Mutating a minibinder against the putative glyoxalase superfamily protein PhnB

The starting design is a helical minibinder of 79 residues, modelled with its first two helices against bacterial PhnB, a putative glyoxalase superfamily protein. All structures here are predictions, and every gain or loss of binding is judged from those models rather than measured.

Target sequence: MLTKERGVTVMRLAGICLISKDVSRLVNFYKDVLRIEAEEESAEFARFLMNGVKLLICSHEIMESMAENSMQNAGFGSFTLEVEVENVDAEYERLKRKQVPFVKPPTTQAWGIRSVWFRDPDGNIINFQARV

Starting binder sequence: SYTLKEVRRRVMRTLGENGVSMDDPLDFWGFMRRLEKKDRDLTEESANAIKSFLATKLDLTEEQLRAATDTVERLLRES

The predicted pose of the binder on its target:
């Protein structure tokens, strides 16, 4: 039982949904760089389950159908996706062969995290990281 | 009469107004896109298939299900 949470529901991050104008391109990218398969996939959306957190990719049309003007003033490139990997340098070499656009090469931070930053085809930043 | 594409749009709006989880609207969208490959227009048969999907394949509350079902039935009456 959550004692500090005595009677308070603990919030959980259920997932992140990436909204794309080219769903297939983005889905194929994430399959490739994360080496995963979708739980559900179509031309207009995909759902991935990553250790209890959902990564969703869906079209602008789906979002607008649920809520008119939902994509008006939508954020763009305002956050990073942080993914823990076993070996940042190995992933870096693999990603170089795929010619992904890097934002920052492998760098070890003062707080003991080694990371490499690159972009997906929509310009979102992905941070592959590992504790060192 | 209403096309299944328009029915999808109207029910998606109802789900968005009454739901908080992306899973149900996405699953419904997928179902409707598959149905639209077979049929163009809302009929009694397709309306029954849609209502059955809403009731048995999604995780809607009683209120959410009623709102979505009422939307389908209204569109059928207007067809």
């Amino acid at each position: 039982m959550l004692t500090k949470e005595r009677g308070v529901t603990v919030m959980r991050l259920a997932g992140i949904c990436l909204i794309s104008k080219d769903v297939s391109r983005l889905v194929n990218f994430y399959k490739d760089v994360l080496r995963i398969e979708a739980e559900e996939e179509s031309a207009e959306f995909a759902r991935f389950l990553m250790n209890g957190v959902k990564l969703l990719i869906c079209s602008h049309e789906i979002m607008e159908s649920m809520a008119e003007n939902s994509m008006q003033n939508a954020g763009f490139g305002s956050f990073t996706l942080e993914v823990e990997v076993e070996n940042v340098d190995a992933e870096y070499e693999r990603l170089k062969r795929k010619q992904v656009p890097f934002v920052k090469p492998p760098t070890t931070q003062a707080w003991g995290i080694r990371s490499v930053w690159f972009r997906d085809p929509d310009g979102n930043i992905i941070n592959f990281q590992a504790r060192v | 009469s209403y096309t299944l594409k328009e029915v999808r749009r109207r029910v998606m709006r109802t789900l968005g107004e009454n739901g908080v989880s992306m899973d149900d609207p996405l699953d419904f969208w997928g179902f409707m896109r598959r149905l639209e490959k077979k049929d163009r227009d809302l009929t009694e048969e397709s309306a029954n298939a849609i209502k059955s999907f809403l009731a048995t394949k999604l995780d809607l509350t009683e209120e959410q299900l009623r709102a979505a079902t009422d939307t389908v039935e209204r569109l059928l009456r207007e067809s």

The binder's second helix makes most of the contacts. Its Met22, Pro25, Leu26 and Trp29 cover a largely hydrophobic patch, formed by Phe45 and Leu56 on the target's strands and Ile62, Met63 and Met66 on a target helix. Salt bridges surround this patch: binder Asp23 pairs with target Arg47 and Lys54, binder Asp27 with target Arg47, and binder Arg33 with target Glu44. From the binder's first helix, Met12 rests on target Ser65 and Met66, while Arg13 reaches the backbone of target Ser65 and the charge of target Glu68.

Each mutant is made from the best design so far, called the template, and compared with it. Mutated positions always belong to the binder.

1. What does lysine in place of Arg9 do? Predicted binding is essentially unchanged. This first-helix arginine only grazes target Ser65, and lysine does the same. Both are long and positively charged, so the exchange probably alters little at the rim of the site. The starting design remains the template.

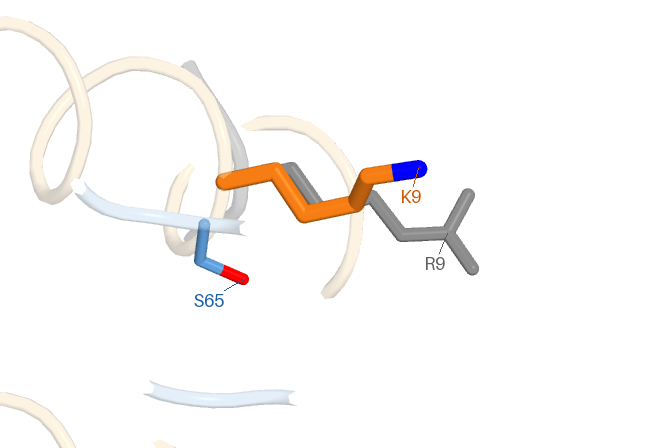
Lysine in place of Arg9 near target Ser65, with the old side chain in gray, the new one in orange and the target in blue. Each close-up shows one of several predicted models, with close polar atoms joined by dashes; the text follows the consensus of the predictions, so the two can differ.

2. How does the second helix respond to glycine in place of Asp23, tyrosine in place of Arg33 and lysine in place of Arg34? The result is a large predicted loss, and the mutant cannot be placed reliably on the target. The mutations remove the charges that pair with target Arg47, Lys54 and Glu44, whereas Arg34 only brushes target Glu40. Glycine can also loosen a helix. The lost salt bridges are plausible causes, but their shares cannot be separated.

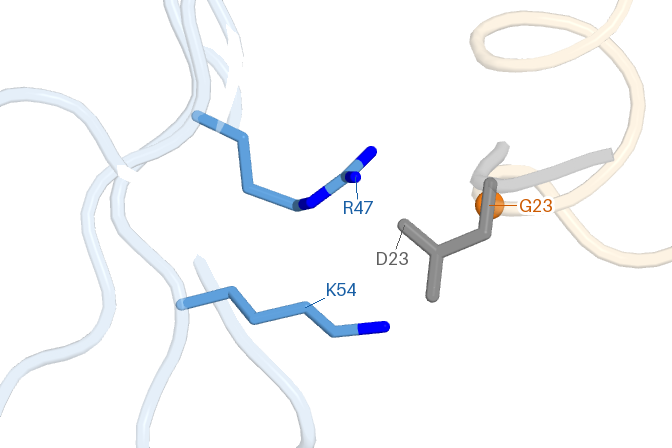
Glycine in place of Asp23, with target Arg47 and Lys54.

3. What follows from alanine in place of Arg8, threonine in place of Asp27 and glutamate in place of Asp39? Predicted binding is sharply reduced, and the binder's position becomes uncertain. Of the three original residues, only Asp27 has a substantial contact, its salt bridge to target Arg47. Arg8 skims target Glu61, and Asp39 lies in a loop with no lasting contact. Threonine branches close to the backbone and may fit the helix poorly, though no single mutation can be blamed.

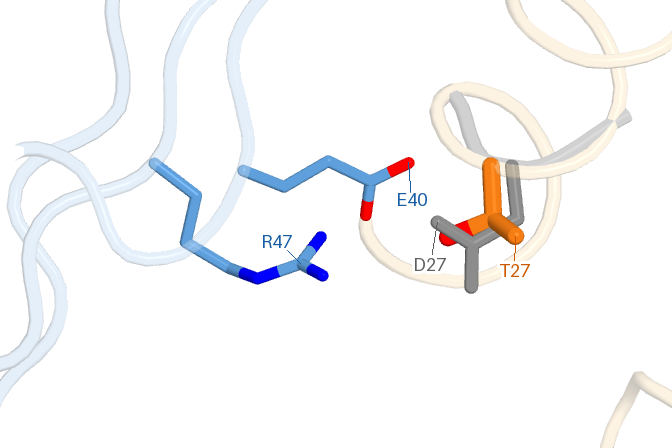
Threonine in place of Asp27, with target Glu40 and Arg47.

4. Is there room for tyrosine in place of Pro25? Apparently not, since the predicted loss is large and no dependable binding arrangement emerges. Proline sits early in the second helix, directly against target Met66. A bulky aromatic ring in that space probably holds the helix away from the surface it needs to cover.

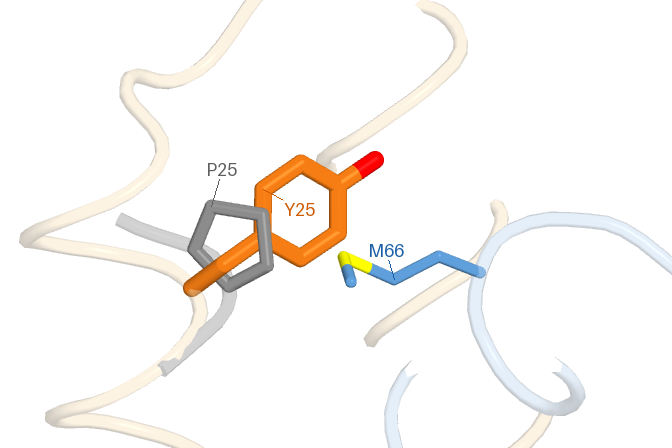
Tyrosine in place of Pro25, with target Met66.

5. What happens with leucine in place of Asp23? This too brings a large predicted loss, with no trustworthy model of the complex. Leucine is roughly the shape of aspartate but has no charge, so it cannot form salt bridges with target Arg47 and Lys54. As a lone mutation, it suggests that the negative charge here matters a great deal.

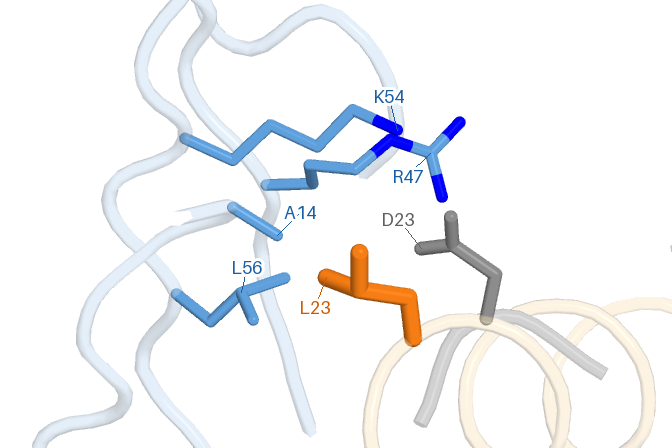
Leucine in place of Asp23, with target Ala14, Arg47, Lys54 and Leu56.

6. How does tyrosine in place of Leu26 fare? Predicted binding is reduced, and the model no longer settles on a placement. Leucine nestles among target Phe45, Leu56 and Ile62, in the middle of the hydrophobic patch. Tyrosine is longer and more rigid, with a hydroxyl that is costly to bury, so it likely suits this pocket less well.

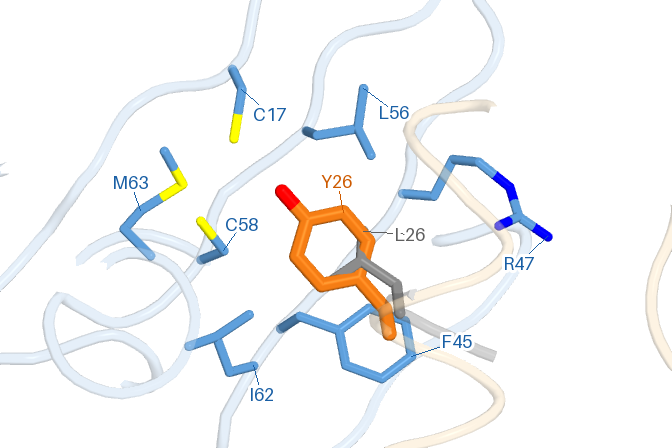
Tyrosine in place of Leu26, with surrounding target residues including Phe45, Leu56 and Ile62.

7. And what of tyrosine in place of Asp23? It gives a predicted loss, though a smaller one than leucine does. The ring lies against target Lys54 and Leu56, but both salt bridges are gone. Its broad surface may offer partial compensation, yet neither uncharged replacement matches aspartate beside these two positive target residues.

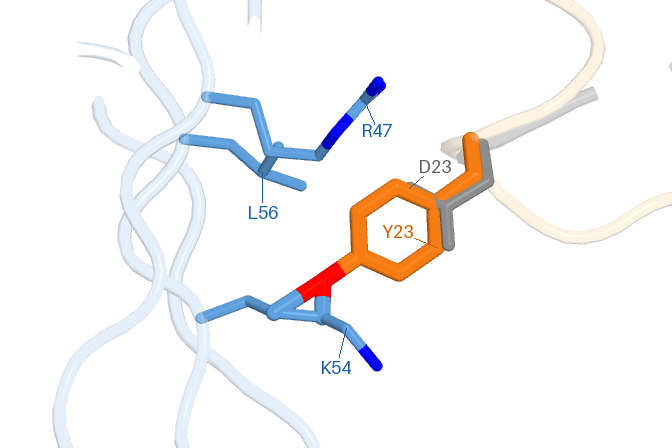
Tyrosine in place of Asp23, with target Arg47, Lys54 and Leu56.

8. What comes of glutamate in place of Arg13, isoleucine in place of Leu26 and arginine in place of Gly30? Predicted binding falls steeply, leaving the docking unresolved. Glutamate puts a negative charge where arginine pairs with target Glu68. Isoleucine reshapes the side chain in the central pocket, and arginine adds bulk where glycine just reaches target Phe45. Any of these could contribute, and the template is still the starting design.

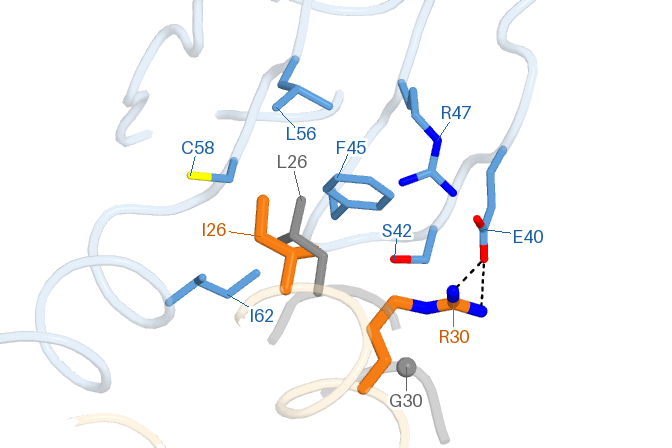
Isoleucine in place of Leu26 and arginine in place of Gly30, with target residues including Phe45, Arg47, Leu56 and Ile62.

9. What does alanine in place of Pro25 bring? A predicted gain. Alanine keeps the contact with target Met66, and elsewhere binder Arg13 adds a hydrogen bond to the backbone of target Glu64. Alanine is compact, unlike the tyrosine tried here, and it restores the backbone NH that proline lacks, which may let the helix seat more comfortably. This mutant becomes the template.

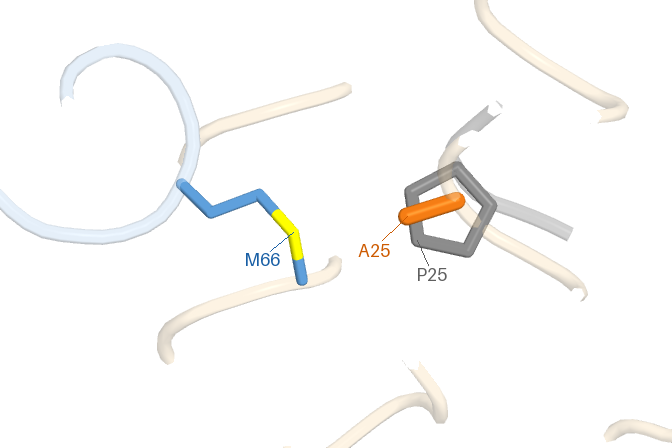
Alanine in place of Pro25, with target Met66.

10. What is the effect of serine in place of Asp27? Predicted binding is improved. The salt bridge to target Arg47 becomes a hydrogen bond, and binder Leu26 now also touches target Cys58, while binder Arg13 gives up its bond to target Glu64 and its packing against target Glu68. Target Glu40 is near position 27, so dropping the negative charge may relieve repulsion. That salt bridge appears dispensable, and serine joins Ala25 in the template.

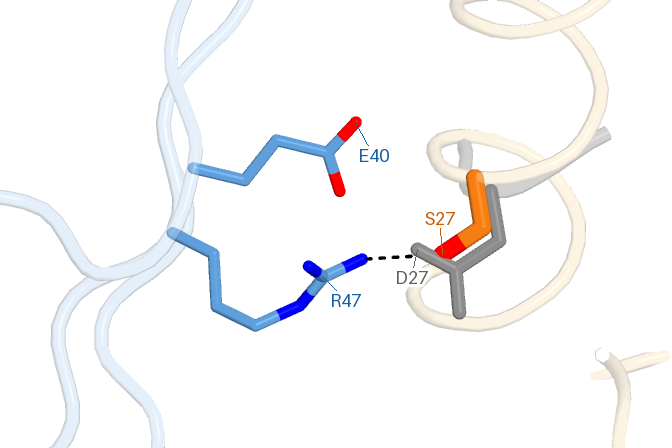
Serine in place of Asp27, with target Glu40 and Arg47.

11. Does serine in place of Thr69 make a difference? Predicted binding stays about level. This position is in the fourth helix, and neither side chain has a persistent contact with the target. Removing a methyl group away from the interface would be expected to do little, and the template keeps threonine.

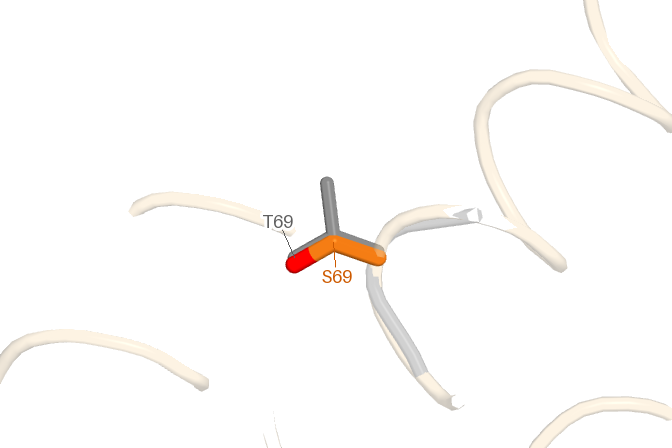
Serine in place of Thr69, with no target residue near enough to be shown.

12. How does the first helix take aspartate in place of Lys5, leucine in place of Arg8 and aspartate in place of Glu17? Together they yield a predicted gain, which the contacts do not explain. Position 5 stays clear of the target, position 8 loses its faint touch on target Glu61, and position 17 still only brushes target Met66. Binder Arg33 also stops packing against target Glu44. Altered charge or helix stability might be responsible, but no mutation can be singled out. All three enter the template.

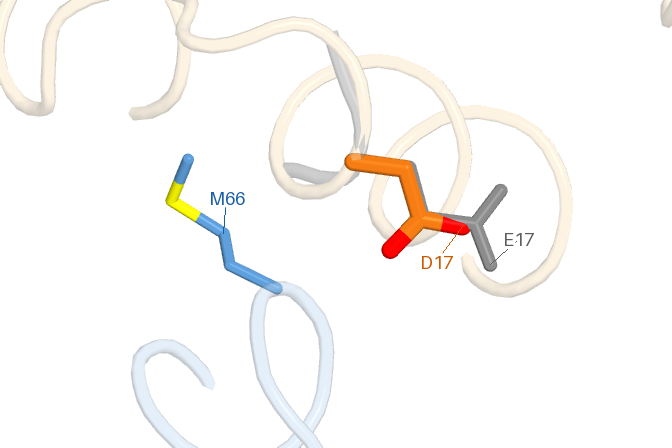
Aspartate in place of Glu17, with target Met66.

13. What about isoleucine in place of both Arg9 and Met12, with phenylalanine in place of Leu15? Predicted binding is reduced. In the current template Arg9 forms a salt bridge with target Glu61, which isoleucine cannot make. Ile12 still rests on target Ser65 and Met66, and Phe15, like leucine, scarcely reaches target Met66. Binder Arg13 loses its backbone bond to target Ser65, while binder Trp29 trades contact with target Phe45 for target Ser65. The mutations may jointly shift how the helices sit.

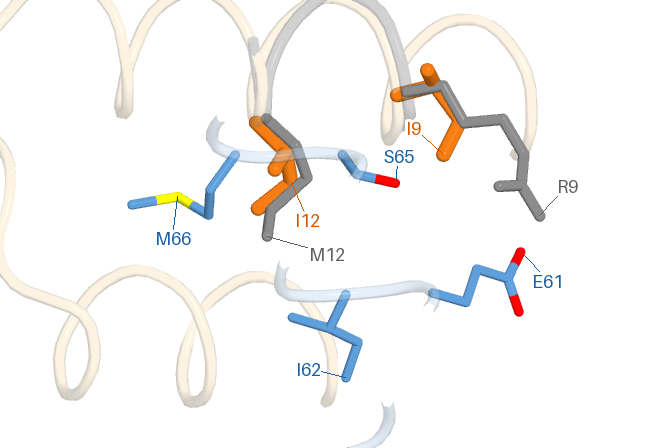
Isoleucine in place of Met12 and Arg9, with target Glu61, Ile62, Ser65 and Met66.

14. Where do phenylalanine in place of Leu15, arginine in place of Asp17 and arginine in place of Trp29 lead? To a large predicted loss. Tryptophan hydrogen-bonds to target Glu44 and lies across target Glu44, Phe45, Glu61 and Ile62. Arg29 gains a salt bridge to target Glu44 but no longer covers target Phe45 or Glu61, and the bridge from binder Arg9 to target Glu61 also disappears. Positions 15 and 17 have little contact to lose, so the missing ring is the likeliest cause, although it is not tested alone.

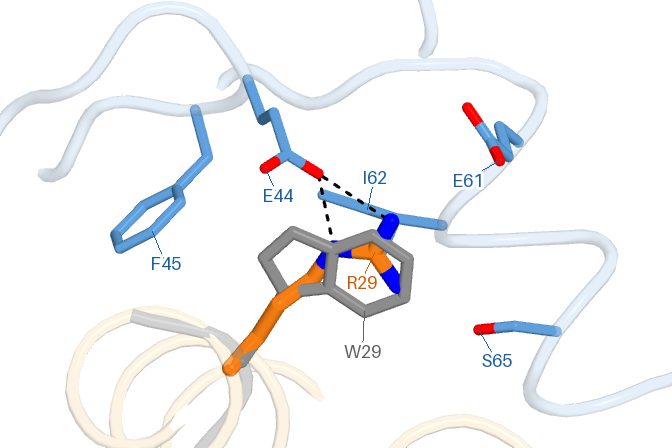
Arginine in place of Trp29, with target Glu44, Phe45, Glu61, Ile62 and Ser65.

15. What if phenylalanine in place of Leu15 comes with glutamate in place of Arg34 and aspartate in place of Glu45? There is no clear change in predicted binding, and the template stands. Phe15 again grazes target Met66, and binder position 45, in the third helix, stays off the target. Glu34 forfeits the salt bridge that Arg34 now makes with target Glu40, suggesting that this pair adds little. The result also hints that Phe15 is not the main cause of the previous two losses.

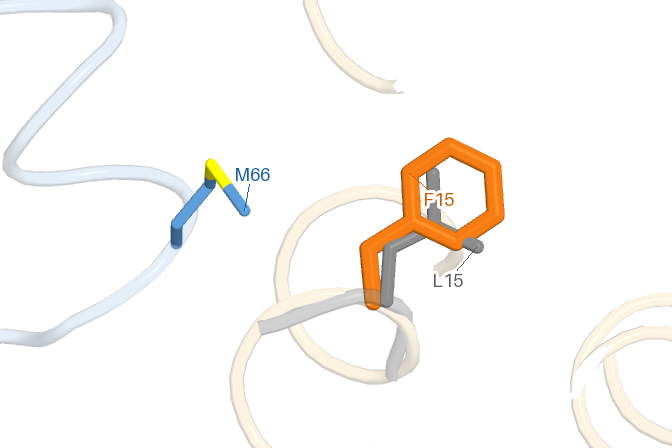
Phenylalanine in place of Leu15, with target Met66.

16. Can the second helix accept proline in place of Arg33? The mutation produces a predicted loss. The salt bridge to target Glu44 vanishes, and binder Trp29 loses both its hydrogen bond and its packing with that same residue. Proline inside a helix also breaks backbone hydrogen bonding, so distortion may matter as much as the missing charge.

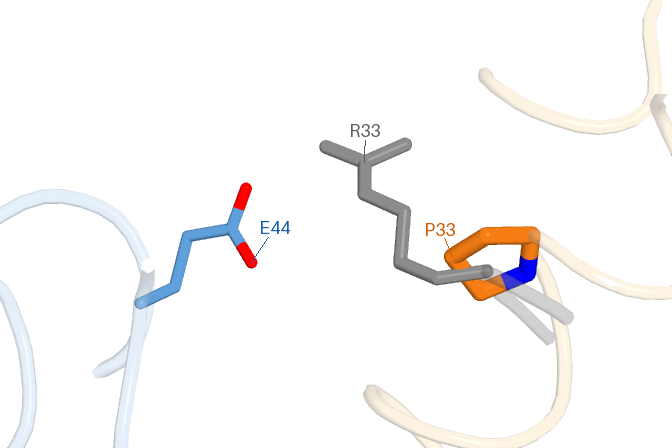
Proline in place of Arg33, with target Glu44.

17. What changes with alanine in place of Ser27? Predicted binding holds steady, so serine stays. Alanine cannot make serine's hydrogen bond to target Arg47 and only lightly touches target Arg47 and Glu40. Nearby, binder Leu26 picks up contact with target Arg47, and binder Asp23 shifts some packing from target Arg47 to Leu56. The hydrogen bond therefore seems not to be essential.

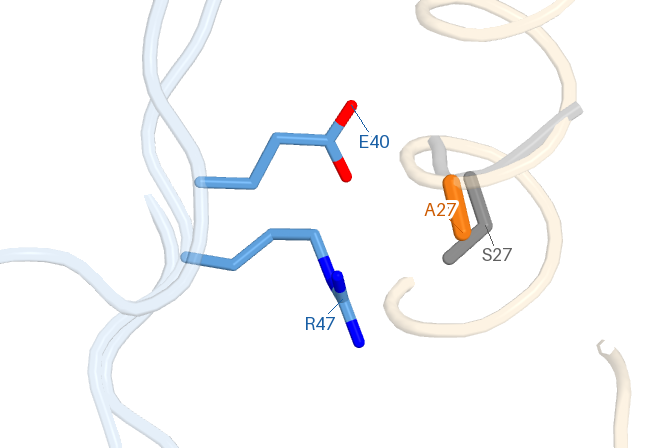
Alanine in place of Ser27, with target Glu40 and Arg47.

18. How does tyrosine in place of Arg13 compare? Predicted binding is reduced. The backbone-to-backbone hydrogen bond with target Ser65 survives, since it needs no particular side chain, but the salt bridge with target Glu68 is lost. That points to the positive charge as arginine's useful contribution.

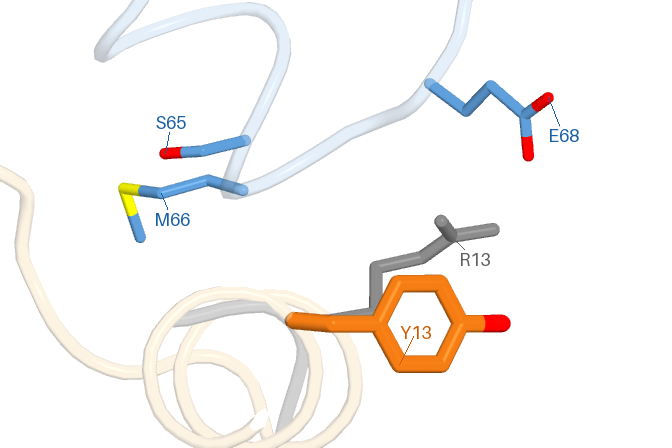
Tyrosine in place of Arg13, with target Ser65, Met66 and Glu68.

19. What results from tyrosine in place of Ser27? Predicted binding is much the same, and the template is retained. The ring settles against target Glu40 and Arg47, replacing serine's hydrogen bond. Binder Asp23 loses its backbone hydrogen bond and packing with target Arg47 but gains target Leu56, while binder Leu26 reaches target Arg47. Since serine, alanine and tyrosine perform alike, the earlier gain probably owes more to removing aspartate than to a particular new contact.

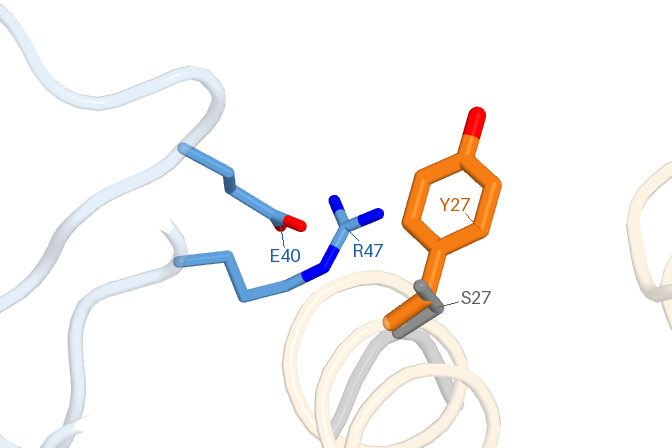
Tyrosine in place of Ser27, with target Glu40 and Arg47.

The best design overall is mutant 12, which carries Asp5, Leu8, Asp17, Ala25 and Ser27. It shows a large predicted gain over the starting design, and its interface is modelled with confidence.

Final binder sequence: SYTLDEVLRRVMRTLGDNGVSMDDALSFWGFMRRLEKKDRDLTEESANAIKSFLATKLDLTEEQLRAATDTVERLLRES

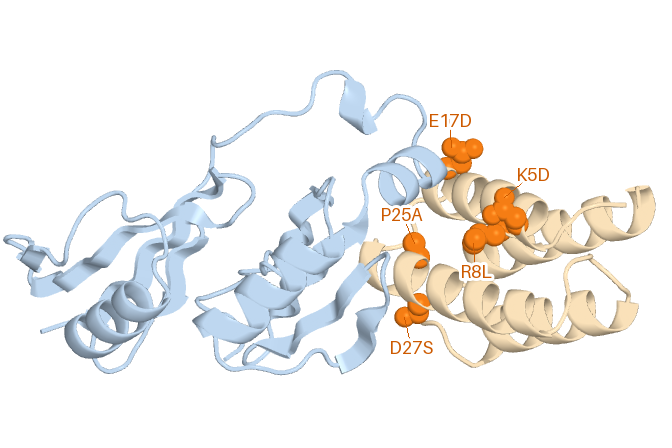
The final complex, with the target in pale blue, the binder in pale orange and side chains that differ from the start as orange spheres.

For this target, the predictions favor a hydrophobic center on the binder's second helix. Leu26 fills the pocket formed by target Phe45, Leu56, Cys58 and Ile62, alanine suits position 25 against target Met66, and the broad ring of Trp29 appears worth keeping over target Phe45 and Ile62. Binder Met22, never mutated, and Met12, never mutated alone, complete the packing around target Met66.

Around that center, the models favor selected charges: binder Asp23 for target Arg47 and Lys54, binder Arg13 for target Glu68 and probably binder Arg33 for target Glu44. Position 27 does better with serine than with aspartate and also accepts alanine or tyrosine, while the salt bridge from binder Arg34 seems optional. The predictions argue against tyrosine at binder positions 25 and 26, uncharged replacements at 13 and 23, and proline at 33.